The target was a DUF523 domain-containing protein from Eubacteriales, or possibly one domain of it.

Target sequence: MLNCNSKVEGPVRRKGPLKELLYELIEKDYGIIQLPCPEMTFYGMRRWGHVREQFDNPFFRKHCRQILEPVLEQLQEYLANGYTLNYVIGVNGSPSCGLDLSCSSDKWLGELSKWDSLDSIKGSLQYKNAPGVFMEELINLFKKNDISTEFIGIYENRIEEYDFSKMFK

The starting site comprised a helix-and-loop stretch from target W108 to K122, plus a loop around target W48. A helical minibinder of 73 residues served as the first lead.

Starting binder: SPGESPAERERRYARLTVQINDILRRLKTASGREAHRLNYEGNTLLAEYYADLAPFIAELFRGYRRYYQRLLQ

Computed backbone of the complex, before any changes:
């Protein structure tokens, strides 16, 4: 099931899967692979409160590559046996799983000695037009292994605005 | 907090913000044990600030507070 991700300041409001997306994928007879959550598998359930820059380090990136290895093996087996990978879906705004946007700050949760004020730190939080760190590692892995597919970013807080019947063939 | 009015909550956030900003200002020139103590106090206040707003963020600050508490022992 596709579970909603967290925001910097707490969990998203939706507690279950993105039903509207899931029902359309089922209706069109897509197979579904739920990628492992890099944040859950690194931090556990208490994974909220991060920005892109906190994941942009060699340890978290290595973790991302490690949890993606069995996924890559599974995809390669499908592709070798005549299956097609149609889409990879990212969760926009996520510092790990965002595609078009990721939550960013140069200063969030860093050394307190580098903070000027609480308001300036809160004001430094922004959405950057860049993929999240996990999504970057996935894109790089696919490029390295000659896997081509369509990447689609979805805004969880705008799920009702999508016409999924037109988004997926 | 249970029983706290919206006005009381806003006053608490404002008070914590002033206290946190004072810690941040003093950290600019602190070193050694004084810096450890200010980090302990700062992370304590940040955990309190986020306790109702973002409990998971508050737990991150409690983790940092425990680290500095050990350095001060």
């Amino acid at each position: 099931m596709l579970n909603c991700n967290s925001k910097v300041e707490g969990p998203v409001r939706r507690k279950g899967p993105l039903k509207e997306l899931l029902y359309e994928l089922i209706e069109k007879d897509y197979g579904i692979i739920q990628l492992p959550c890099p944040e859950m598998t690194f931090y556990g359930m208490r994974r909220w409160g991060h920005v892109r820059e906190q994941f942009d380090n060699p340890f978290f990136r290595k973790h991302c590559r490690q949890i993606l290895e069995p996924v890559l093996e599974q995809l390669q087996e499908y592709l070798a046996n005549g299956y097609t990978l149609n889409y990879v879906i990212g969760v926009n705004g996520s510092p790990s799983c965002g595609l078009d946007l990721s939550c960013s700050s140069d200063k969030w949760l860093g050394e307190l000695s580098k903070w000027d004020s609480l308001d300036s730190i809160k004001g430094s939080l922004q959405y950057k037009n860049a993929p999240g760190v996990f999504m970057e590692e996935l894109i790089n892995l696919f490029k390295k292994n000659d896997i081509s597919t369509e990447f689609i970013g979805i805004y969880e807080n705008r799920i009702e605005e999508y016409d999924f019947s037109k988004m997926f063939k | 907090s249970p029983g706290e009015s919206p006005a009381e909550r806003e006053r608490r956030y404002a008070r914590l913000t002033v206290q946190i900003n004072d810690i941040l200002r003093r950290l600019k020139t602190a070193s050694g044990r004084e810096a450890h103590r200010l980090n302990y106090e700062g992370n304590t206040l940040l955990a309190e600030y986020y306790a109702d707003l973002a409990p998971f963020i508050a737990e991150l600050f409690r983790g940092y507070r425990r680290y500095y508490q050990r350095l001060l022992q």

All structures and outcomes were computed, with effects inferred by comparing predicted interfaces, and nothing was measured.

## Variant 1: positions 24, 50, 57

L to Y at position 24, Y to A at 50, and I to L at 57 — predicted call: worse. Binder L24 had rested against target L112, W115 and S117, and binder I57 against target G49 and W108, while binder Y50 made only glancing contact. No reliable pose emerged. Tyrosine may have fitted the leucine's place poorly, but no mutation was isolated.

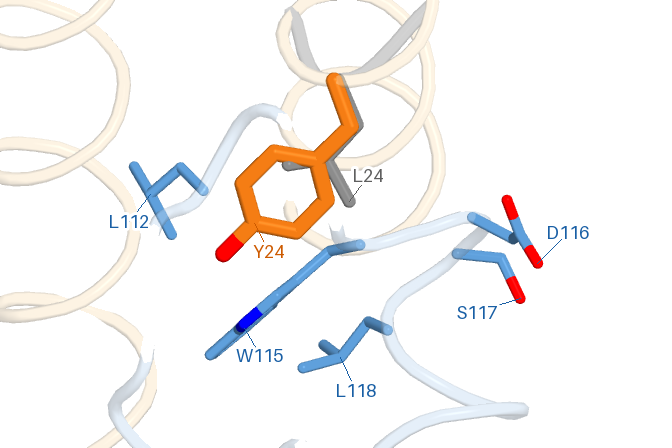
L to Y at 24, overlaid on the earlier pose near target L112, W115 and S117, with the old side chain gray, the new one orange and target residues blue. The close-ups each come from a single predicted structure, whose polar contacts are dashed; only those that persist from model to model count as bonds in the text.

## Variant 2: positions 24, 27, 28

L to M at position 24, L to F at 27, and K to M at 28: probable impairment of predicted binding. Both leucines had covered target L112. Binder K28 had formed a salt bridge with target D116 and hydrogen bonds to the backbone of target S113 and W115. Methionine could not replace those polar links, perhaps explaining the uncertain pose.

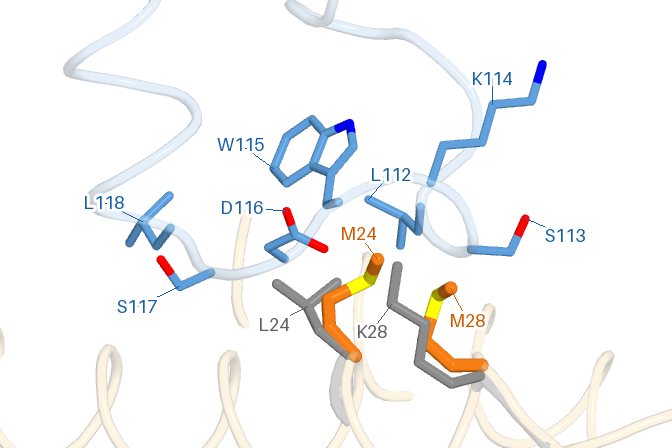
L to M at 24 and K to M at 28, overlaid on the earlier pose near target L112, S113 and D116.

## Variant 3: positions 1, 56

The model suggested that S to P at position 1 and F to W at 56 left affinity higher than before. Position 1 had no stable contact either way. In helix 3, position 56 moved from target R46 and W48 to G10 and P11 as the pose shifted. The larger ring was the likelier contributor, although the shift also brought binder R66 near the similarly charged target R46. This became the current lead.

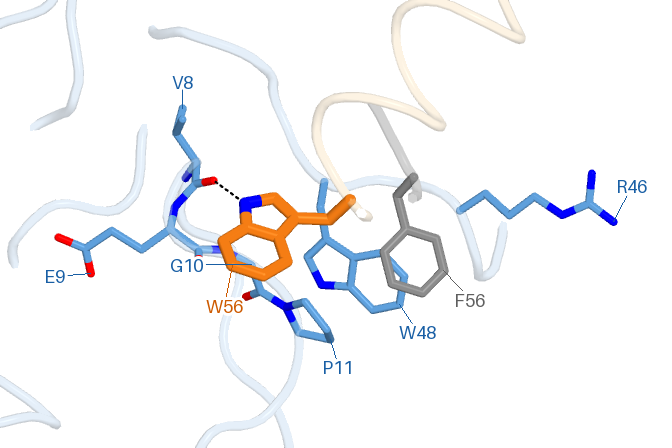
F to W at 56, with target G10, P11, R46 and W48.

## Variant 4: positions 49, 64

Y to F at both positions 49 and 64: a far worse binder, by prediction. Binder Y49 had hydrogen-bonded to target K122, and binder Y64 to target Q54. Removing both hydroxyls left no dependable pose, suggesting that at least one mattered.

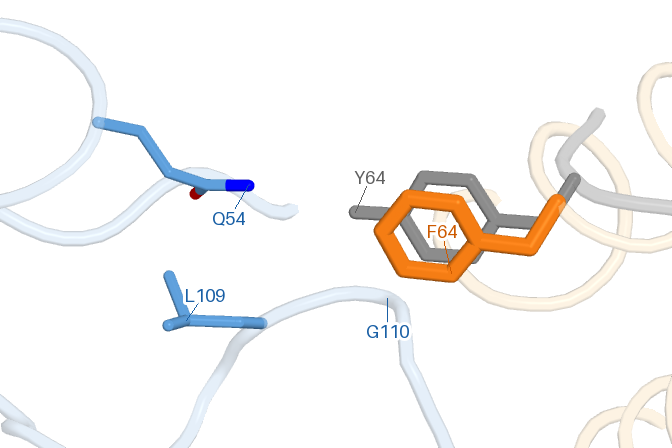
Y to F at 64, with target Q54, L109 and G110.

## Variant 5: positions 17, 21

In our computational screen, T to A at position 17 and N to S at 21 were predicted to weaken binding greatly. In helix 1, binder T17 had leaned on target L118, while binder N21 touched target S117 and hydrogen-bonded to the L118 backbone. The shorter replacements may have fallen out of reach, and the pose became uncertain.

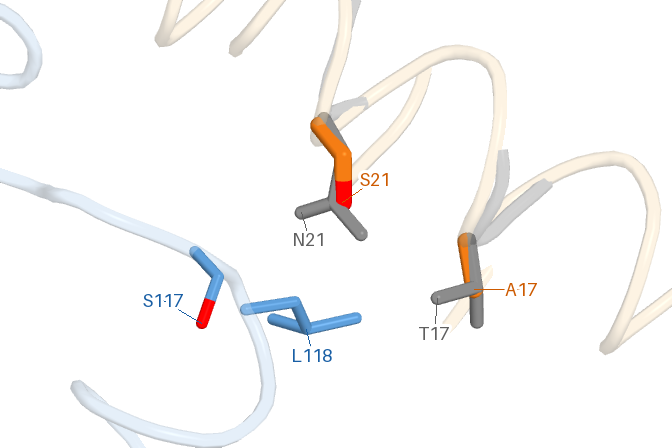
T to A at 17 and N to S at 21, overlaid on the earlier pose near target S117 and L118.

## Variant 6: positions 27, 43, 57

L to Q at position 27, N to L at 43, and I to K at 57 — predicted call: far worse. Binder L27 had lain against target L112 and S113, and binder I57 against target W108, while binder N43 only grazed target L112. No convincing pose remained, plausibly because polar groups now faced greasy surfaces.

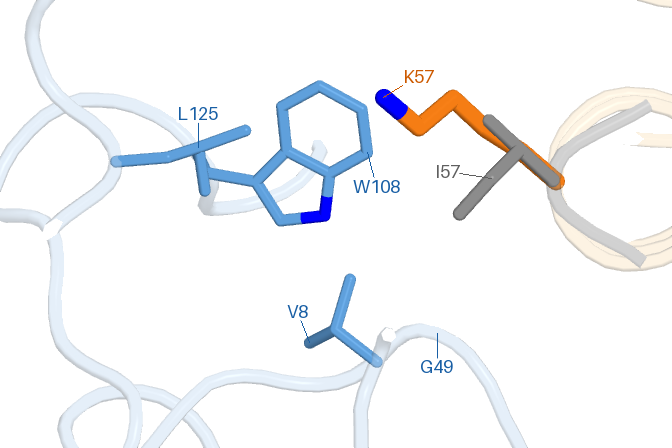
I to K at 57, overlaid on the earlier pose near target G49, W108 and L125.

## Variant 7: positions 24, 43

L to N at position 24 and N to T at 43: probable severe impairment of predicted binding. Position 43 had contributed little contact, whereas asparagine at 24 put an amide beside hydrophobic target L112 and W115. The pose was again unresolved. Together with the tyrosine and methionine variants, this hinted that leucine's shape and nonpolar surface both mattered.

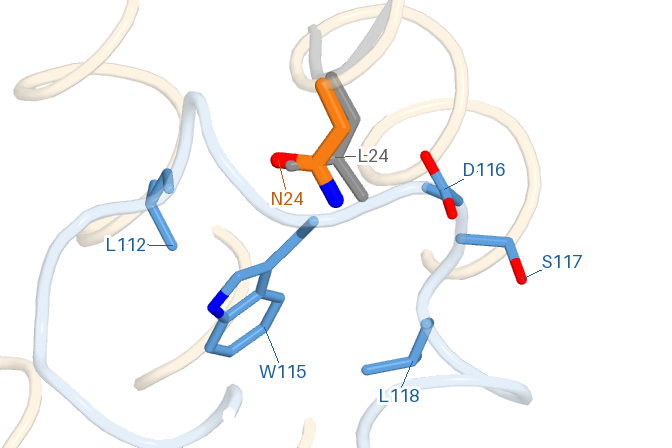
L to N at 24, overlaid on the earlier pose near target L112, W115 and S117.

## Variant 8: positions 23, 50, 66

The model suggested that I to V at position 23, Y to W at 50, and R to Y at 66 left affinity much higher. Position 23 made no lasting contact. Binder W50, in helix 2, settled against target L118, I121 and K122, where tyrosine had offered little. Binder Y66 met target E9, and the like-charge pairing with target R46 disappeared.

The pose shifted, giving up contacts with target W115 and adding others with Y127 and N157. Broader hydrophobic coverage probably helped, though credit could not be divided. This became the current lead.

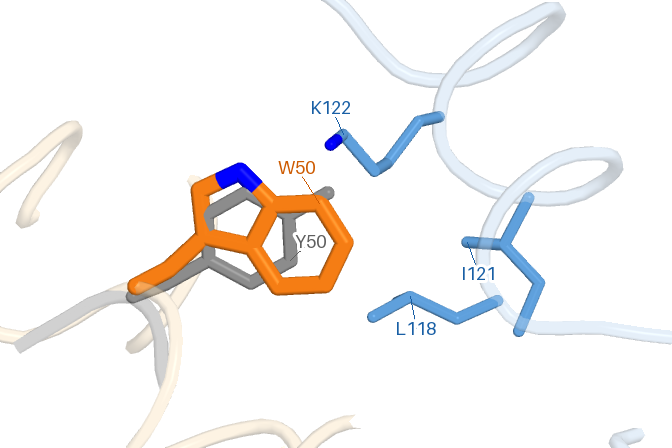
Y to W at 50, with the old binder overlaid on the new pose near target L118, I121 and K122.

## Variant 9: positions 57, 66

I to T at position 57 and Y to F at 66: a far worse predicted binder. Position 57 traded packing along the target's L125 to Y127 stretch for hydrogen bonds to Y127, and binder W56 lost target V91. Binder F66 kept target E9 and added V8 and R46. The new bonds apparently did not repay the lost packing.

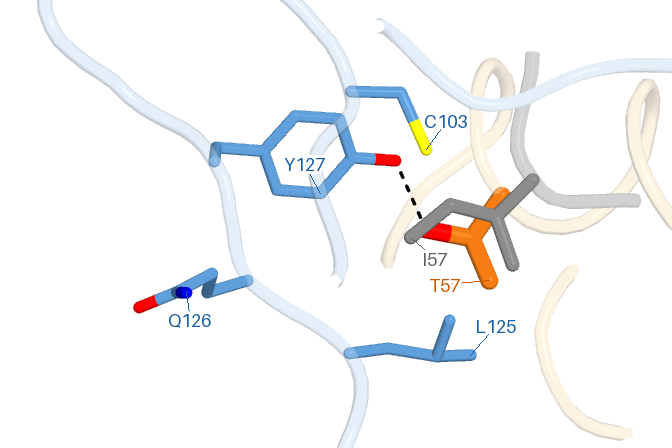
I to T at 57, with target L125, Q126 and Y127.

## Variant 10: positions 46, 68

In our computational screen, L to D at position 46 and Y to F at 68 were predicted to weaken binding sharply. Binder L46 had spanned target L112 and I121, whereas binder Y68 only brushed target E111. No credible pose formed, most likely because burying a charge between hydrophobic residues is costly.

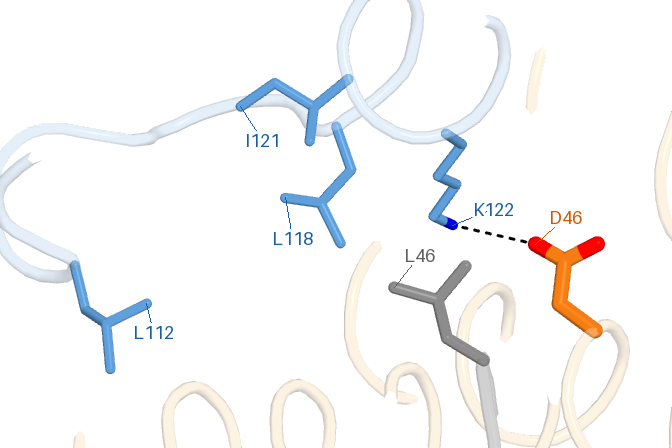
L to D at 46, with target L112 and I121.

## Variant 11: positions 21, 57

N to L at position 21 and I to F at 57 — predicted call: far worse. Binder L21 still touched target S117 but could not hydrogen-bond to the L118 backbone. Binder F57 kept isoleucine's partners and added target C103. As with serine at 21, losing the amide may have hurt, although the bulkier ring at 57 could also have contributed.

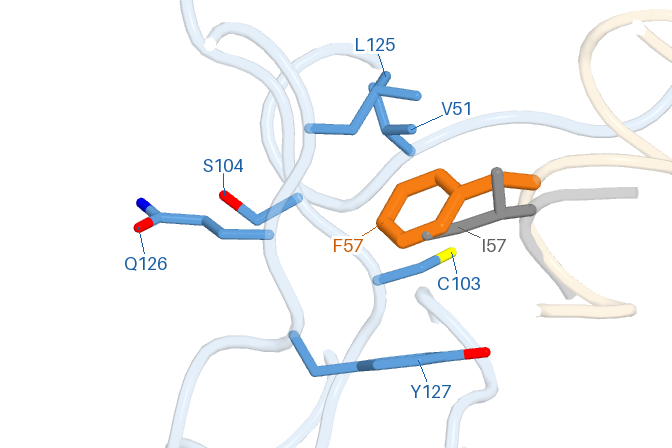
I to F at 57, with target C103, L125, Q126 and Y127.

## Variant 12: positions 52, 66

D to N at position 52 and Y to R at 66: probable improvement in predicted binding. Position 52 went from grazing target N157 to a backbone hydrogen bond with it, and binder P55 gained target P11 and V12. The restored binder R66 now formed a salt bridge with target E9, having earlier sat near target R46. Arginine's value thus seemed to depend on the pose. This became the current lead.

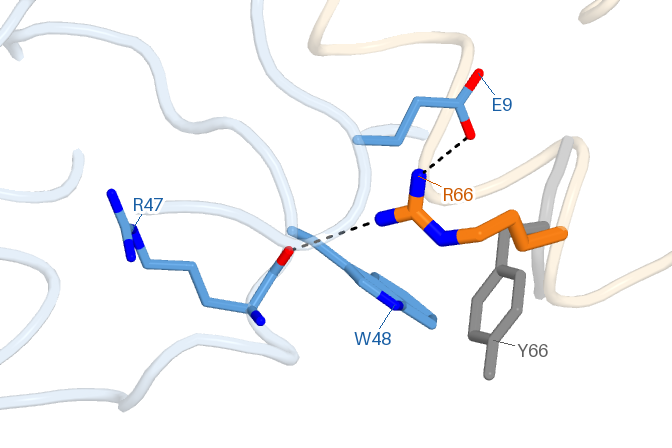
Y to R at 66, with target E9, R47 and W48.

## Variant 13: positions 61, 63

The model suggested that F to Y at position 61 and G to F at 63 left affinity much lower. Binder F61 had nestled against target W108 and L125, and binder G63 lay just beside target W48. A buried hydroxyl or a crowding ring could explain why no trustworthy pose was found.

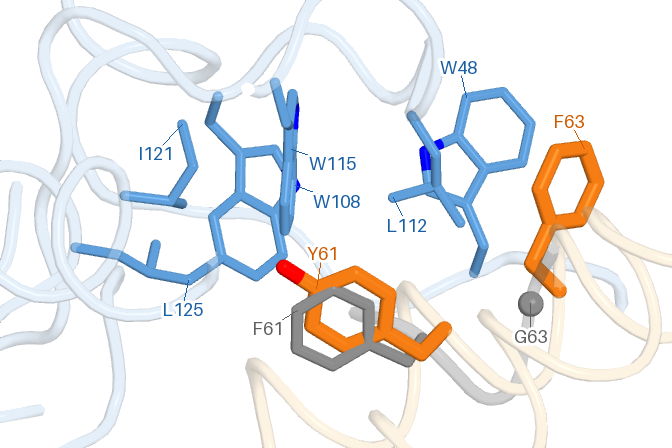
F to Y at 61 and G to F at 63, with target W48, W108 and L125.

## Variant 14: positions 27, 59, 60

L to I at position 27, E to D at 59, and L to N at 60: a far worse binder, as modelled. Binder I27 kept its partners, and binder D59 kept the salt bridge to target K7. Binder L60 had sat among target G49, H50, V51, C103, W108 and L125, but asparagine only skimmed this pocket. Lost hydrophobic filling seemed the likeliest cause.

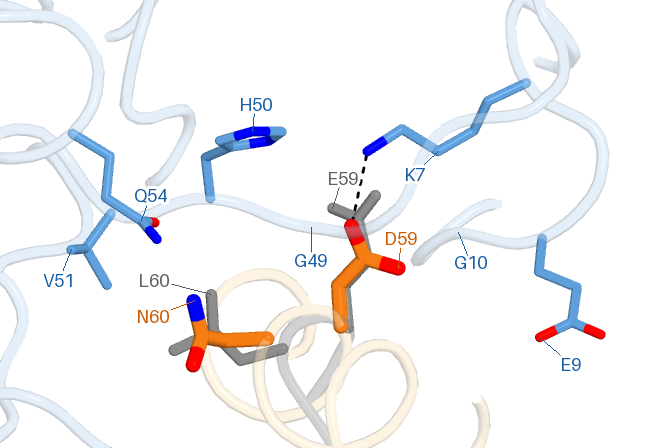
L to N at 60 and E to D at 59, with target K7, G49, H50 and V51.

## Variant 15: positions 52, 63, 64

In our computational screen, N to H at position 52, G to S at 63, and Y to I at 64 were predicted to weaken binding greatly. Binder H52 lost the bond to target N157. Binder S63 hydrogen-bonded to the target G49 backbone, and binder I64 added target W108 to tyrosine's contacts. However, binder E59 lost its salt bridge to target K7, and binder R70 approached target R46. These costs may have outweighed the gains.

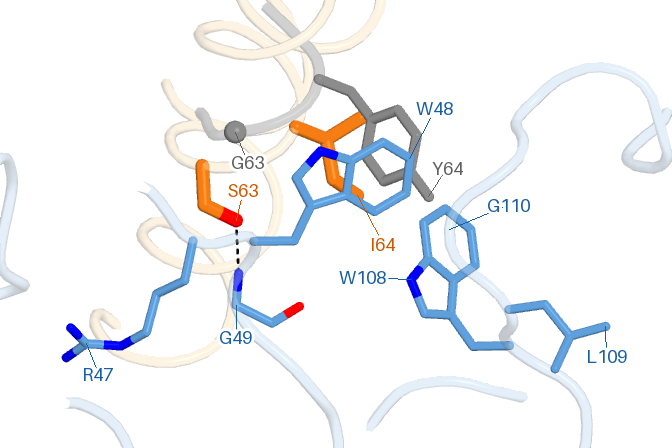
Y to I at 64 and G to S at 63, with target W48, G49, W108 and G110.

## What the predictions favored

Variant 12 was the best overall, predicted to bind far better than the start. It carried P1, V23, W50, N52 and W56, with position 66 back at arginine.

Final binder: PPGESPAERERRYARLTVQINDVLRRLKTASGREAHRLNYEGNTLLAEYWANLAPWIAELFRGYRRYYQRLLQ

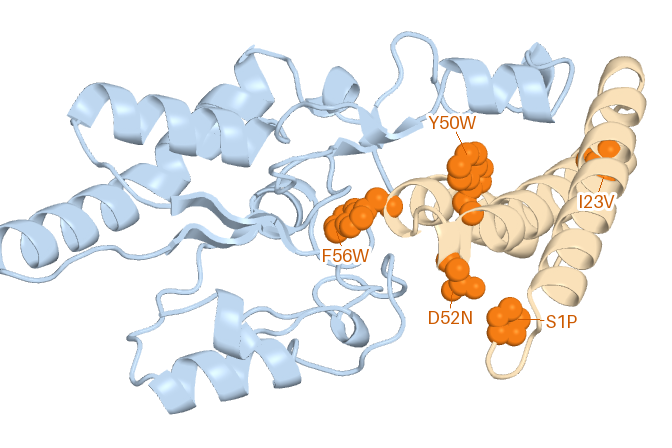
The final complex, with the target pale blue, the binder pale orange and side chains differing from the start as orange spheres.

Because mutations came in groups, individual preferences remained inferences. The predictions favored binder leucines at 24, 27 and 46 around target L112, and W50 against target K122. Along helix 3, they favored binder W56 between target P11 and Y127, I57 along the target strand, and nonpolar L60 and F61 against target W108 and L125.

Polar binder residues fitted where they had partners: N21 with the target L118 backbone, K28 with target D116, Y49 with target K122, N52 with target N157, E59 with target K7, and R62, R65 and R66 with target E9.

The predictions disfavored polar or charged groups at the hydrophobic positions, shortening T17 and N21, removing both hydroxyls at 49 and 64, and probably enlarging G63. Extra contacts did not reliably compensate for disturbing these features.